# Reading a nanobody interface on CcdB

An arginine, set in a loop between a glycine and an asparagine, is the landmark of this site on the toxin CcdB from Stenotrophomonas. The binder is a nanobody. All structures and binding outcomes here come from computed models of the complex, not from measurements.

Target: MAQYDVFKNPGRNPAIPYVVDVQSPSLDGYHRRMVVPLVLRAALQDIHHPTLNPLFVIERKQCVLHPLEMVSVPASKLGEPLHSLSAHANTLMDAIDMLISQT

Starting nanobody: EVQLVESGGGLVQPGGSLRLSCAASGYTFSAYANGWYRQAPGKGREFVAAILITGITNYADSVKGRFTISRDNSKNTVYLQMNSLRAEDTAVYYCAAENALGLDSDYWGQGTQVTVSS

Numbering is sequential along each chain, with no antibody scheme. Each trial mutates the parent, the best design so far. Mutations are always in the binder.

## CDR2 and the middle of CDR3

Trial 1. How does L52→F rate as a change to binding?

Prediction: Harmful, most likely. In CDR2, L52 rests against target E69. Phenylalanine contacts target N13 and I16 instead, and binder N58 loses its hydrogen bond to N13. The ring may disturb its neighbours.

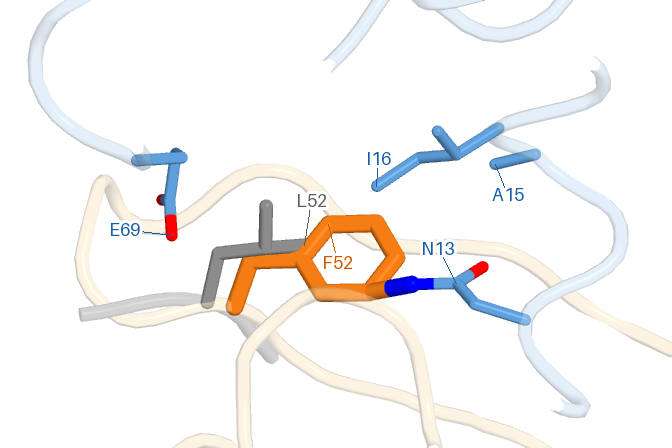
L52→F beside target N13, A15, I16 and E69, with the old side chain gray, the new one orange and target residues blue. The close-ups each come from a single predicted structure, whose polar contacts are dashed; the discussion ignores those that don't recur across predictions.

Trial 2. Would L52→F with L101→F tighten or loosen the grip?

Prediction: Loosen it greatly. In CDR3, L101 nestles against target N9, V19, P37 and V71, and its backbone hydrogen-bonds to N9, R12 and N13. The variant cannot be placed reliably. L52→F alone costs less, so the second ring probably adds to the damage.

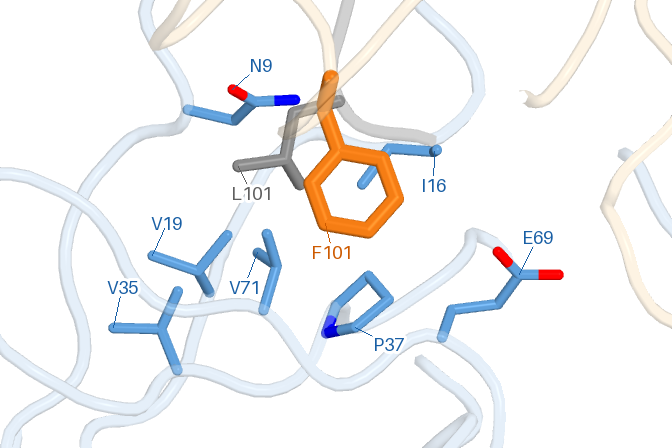
L101→F near target N9, V19, P37 and V71.

Trial 3. Does L103→I bring stronger binding than the parent's?

Prediction: No, binding weakens. CDR3's L103 lies against target P10, G11 and V73. Isoleucine is similarly hydrophobic but branches nearer the backbone. Its placement is uncertain, so contacts cannot explain the loss.

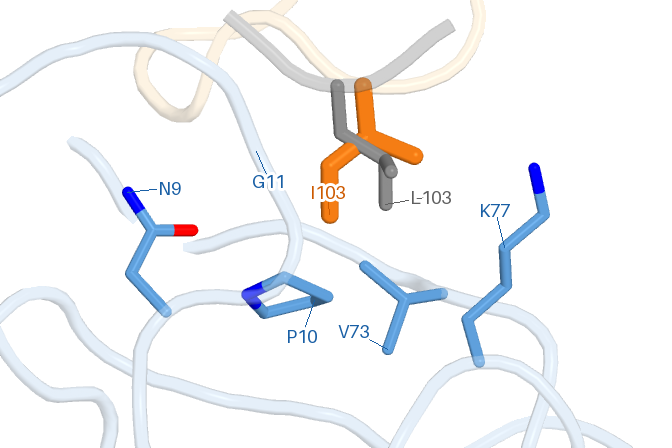
L103→I near target P10, G11, V73 and K77.

Trial 4. In your view, is L101→W a gain or a loss for binding?

Prediction: Seemingly neither, so the parent stays. Tryptophan gives up leucine's backbone hydrogen bonds but spreads across target I16, V19, V35, P37, E69 and V71. Broader packing may offset the lost bonds, and there appears to be room for a large side chain.

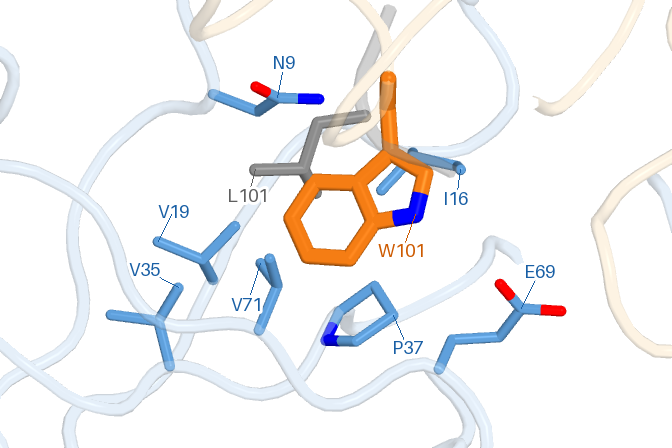
L101→W among target I16, V19, V35, P37, E69 and V71.

Trial 5. Imagine the parent with only L101→K. How would its affinity compare?

Prediction: Lower, with no dependable model of the bound variant. Leucine and tryptophan both cover the target's valines and proline, and a charged amine probably suits that greasy patch poorly.

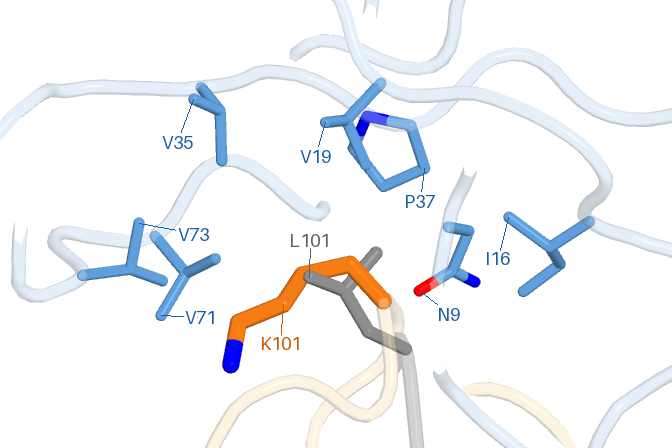
L101→K near target V19, V35, P37 and V71.

## The flank of CDR2 and contacts around target R12

Trial 6. Suppose I56→Y and T57→V were present. Would this be a poorer binder?

Prediction: Yes, a poorer one. In CDR2, I56 leans on target L44 and H66, while T57 only grazes A43. The pair adds a bulky ring and removes threonine's hydroxyl, but the modelled fit is doubtful and neither mutation can be singled out.

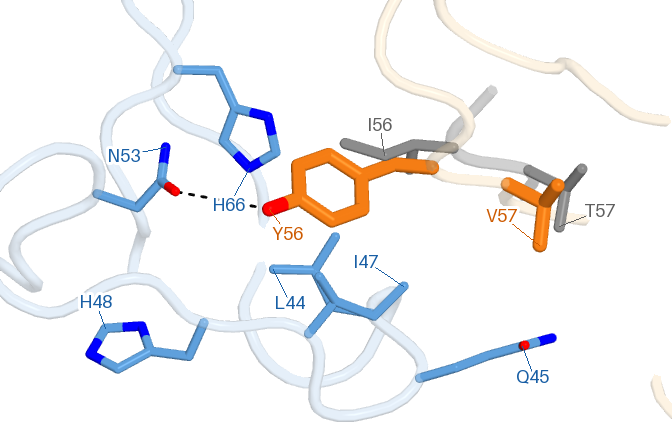
I56→Y and T57→V near target L44, Q45 and H66.

Trial 7. How does E98→A rate as a modification?

Prediction: Harmful, most likely. CDR3's E98 forms a salt bridge with target R12, whereas alanine makes no lasting contact. In this parent, the charge pairing appears to help.

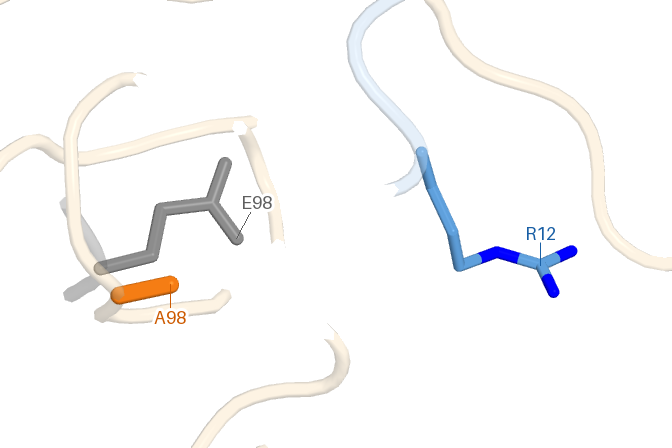
E98→A beside target R12.

Trial 8. Would L52→E with G102→R tighten or loosen the grip?

Prediction: Loosen it greatly, leaving no trustworthy bound arrangement. L52 touches target E69, and CDR3's G102 hydrogen-bonds through its backbone to target R12. Each mutation brings a charge near a like charge. Repulsion is plausible, though the two effects cannot be separated.

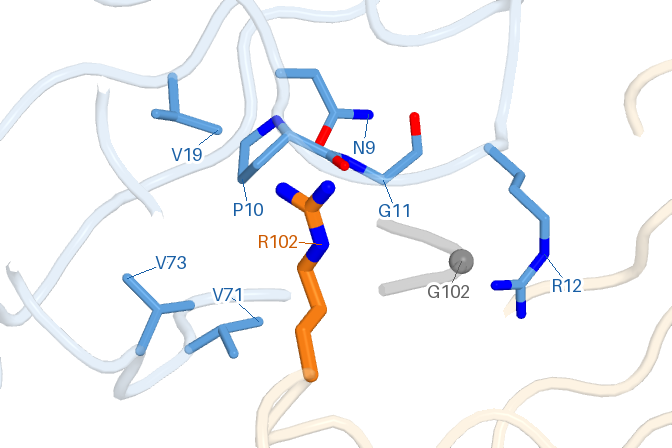
G102→R, overlaid on the parent's pose, near target N9, P10, G11 and R12.

Trial 9. Does I56→L with L101→F strengthen binding?

Prediction: No, binding weakens sharply. The parent's side chains meet target L44 and H66 from position 56, and the valine-rich patch from 101. Where the replacements sit is unresolved. Both pairs containing L101→F fare very badly, which casts suspicion on it, but it is never tested alone, and the larger tryptophan is tolerated.

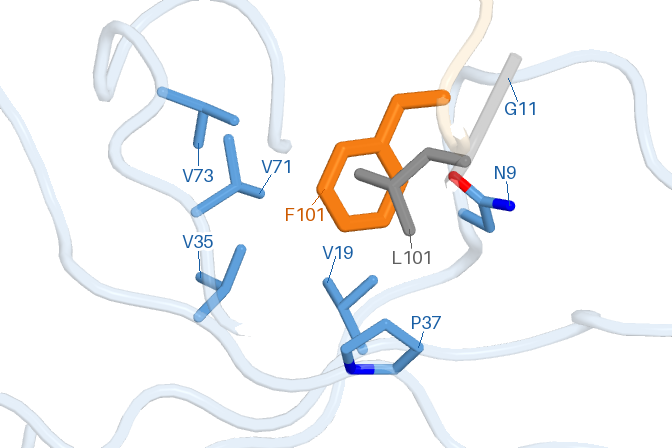
L101→F near target V19, V35, P37 and V71.

## Toward the ends of CDR2 and CDR3

Trial 10. Would you call N58→L a gain or a loss for binding?

Prediction: Seemingly a gain, and this variant becomes the parent. CDR2's N58 hydrogen-bonds to target N13 and touches A15. Leucine trades that bond for packing against A15, I16, V39, A43 and L44, a nonpolar cluster that probably suits it better. Binder K64 also gains hydrogen bonds to the backbone of target A42 and L44, while a few contacts elsewhere lapse.

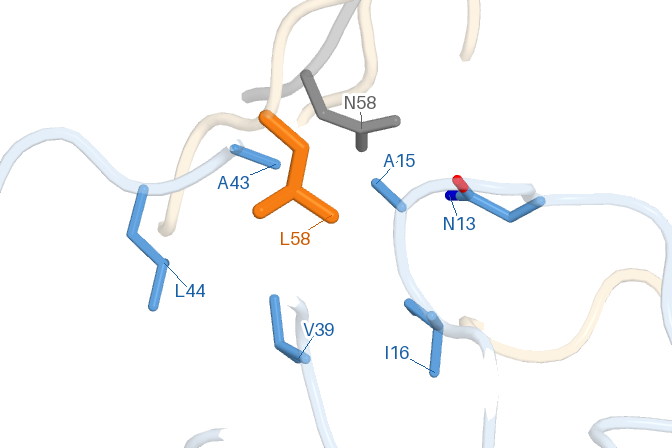
N58→L among target N13, A15, I16, V39, A43 and L44.

Trial 11. Imagine the new parent with S105→D. How would its affinity compare?

Prediction: Higher, so the mutation is kept. CDR3's S105 hydrogen-bonds to target R12 in the starting design, but in this parent neither serine nor aspartate holds a steady contact. Binder E98 and L101 even lose their bonds to R12, and L103 leaves target P10. The contacts do not explain the gain.

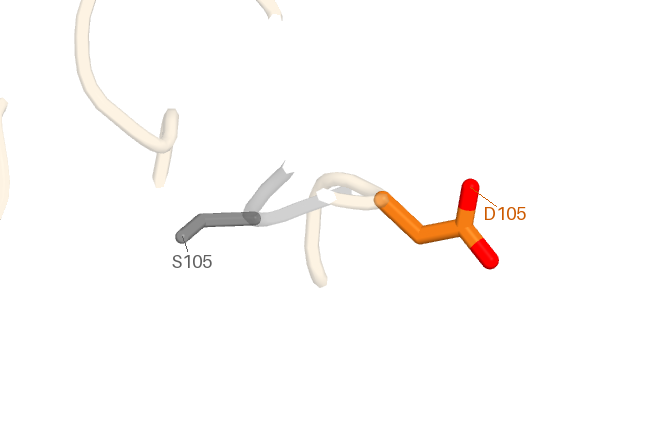
S105→D, with the old binder overlaid on the new pose and no target residue close enough to draw.

Trial 12. Suppose L52→F were added to this parent. Would it become a poorer binder?

Prediction: Yes, a poorer one. Leucine now touches target I16 and E69, and phenylalanine adds V39. However, binder I53 and T54 lose their backbone hydrogen bonds to E69. As in trial 1, the ring seems to buy packing at the cost of nearby bonds.

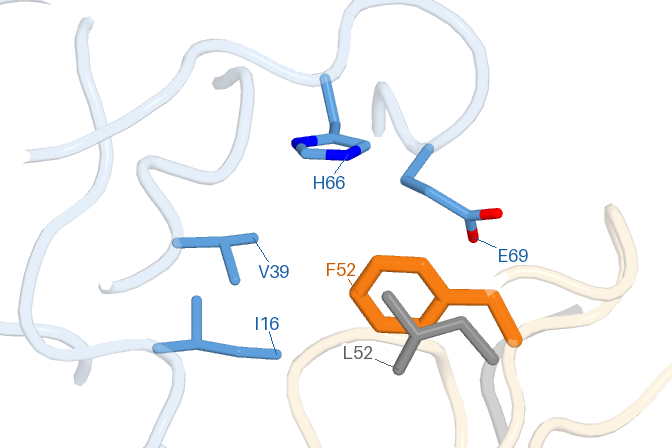
L52→F among target I16, V39, H66 and E69.

## CDR3 and CDR2 facing the target's strand and loops

Trial 13. How does A100→P rate for binding?

Prediction: Neutral, most likely, so alanine stays. In CDR3, A100 touches target V71. Proline exchanges that contact for a backbone hydrogen bond to target N9, apparently an even trade.

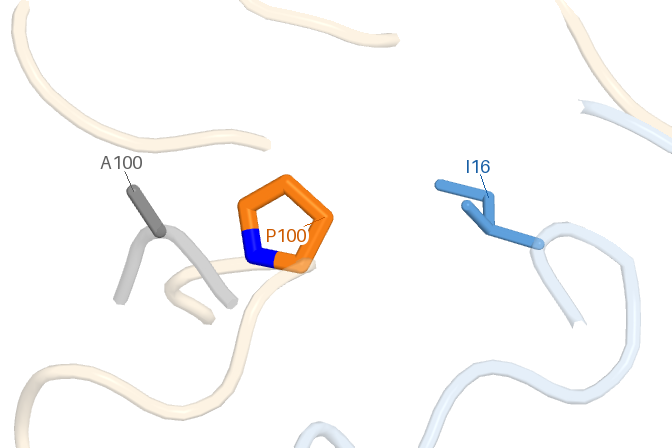
A100→P near target I16, with the old binder overlaid on the new pose.

Trial 14. Would I53→A tighten or loosen the grip?

Prediction: Loosen it. CDR2's I53 hydrogen-bonds to target E69 through its backbone, while alanine hardly reaches that residue. The branched side chain may hold the loop in a shape that permits the bond.

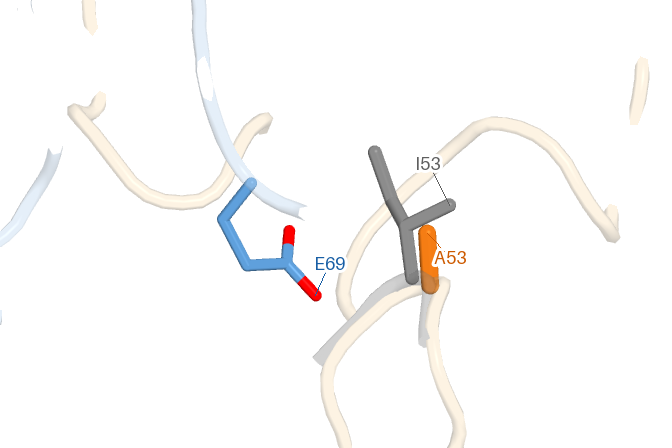
I53→A beside target E69.

Trial 15. Does L103→I strengthen binding in the current parent?

Prediction: No, binding about matches the parent's, and leucine stays. Either side chain touches target V73, though binder I53 loses its bond to E69. The same swap hurts in trial 3, so its effect seems to depend on the surrounding design.

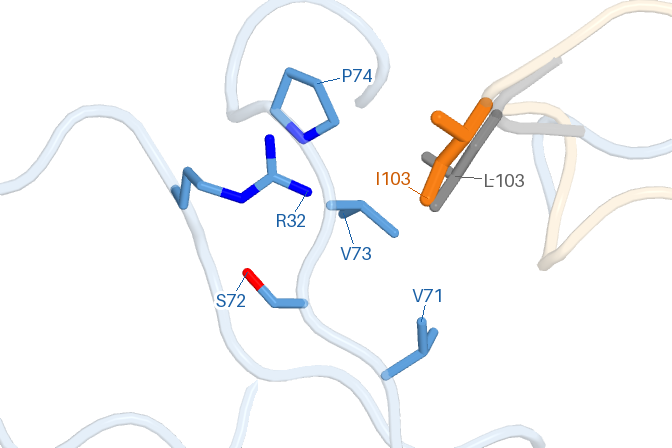
L103→I near target V71, V73 and P74.

Trial 16. Is A50→S with L103→I a gain or a loss for binding?

Prediction: Seemingly a gain, and both are kept. CDR2's A50 only brushes target N13, whereas serine's hydroxyl hydrogen-bonds to it. I103 extends its packing from target V73 to P10 and K77, and binder L101 regains contact with target P37. Since L103→I alone is neutral in this parent, serine probably makes the difference, by itself or together with isoleucine.

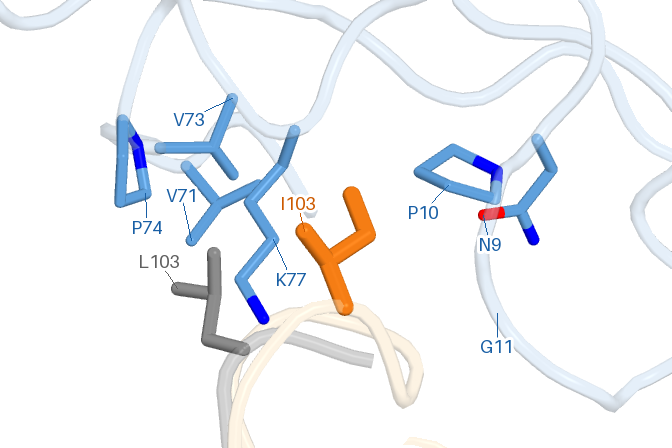
L103→I near target P10, V73 and K77.

## What CcdB wants from a binder

The best design carries A50→S, N58→L, L103→I and S105→D. Its interface is confidently modelled, and it is predicted to bind far better than the starting nanobody.

Final nanobody: EVQLVESGGGLVQPGGSLRLSCAASGYTFSAYANGWYRQAPGKGREFVASILITGITLYADSVKGRFTISRDNSKNTVYLQMNSLRAEDTAVYYCAAENALGIDDDYWGQGTQVTVSS

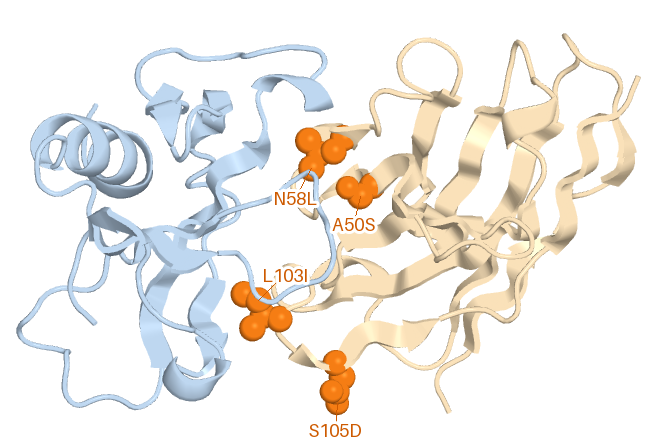
The whole final complex, with the target pale blue, the binder pale orange and side chains that differ from the start as orange spheres.

In CDR2, the predictions favor leucine at 58 against the target's nonpolar cluster from A15 to L44 and, probably, a small hydroxyl at 50 facing N13. They also favor keeping L52, I53 and T54 around target E69, with the hydrogen bonds from 53 and 54 intact. Binder Y59 and K64 bond to the target backbone from A42 to L44.

In CDR3, the models prefer a hydrophobic side chain at 101, leucine or tryptophan, over target P37 and V71, and retain an aliphatic one at 103 against V73. Target R12 pairs with an acid, E98 at the start and D106 at the end, when framework W108 also packs against it. Aspartate at 105 is favored for reasons that remain unclear.

The predictions argue against phenylalanine at 52, alanine at 53, lysine at 101 and removing the acid while it bridges to R12. On evidence from paired mutations only, they also discourage phenylalanine at 101, Y56 with V57, and like charges beside target E69 and R12.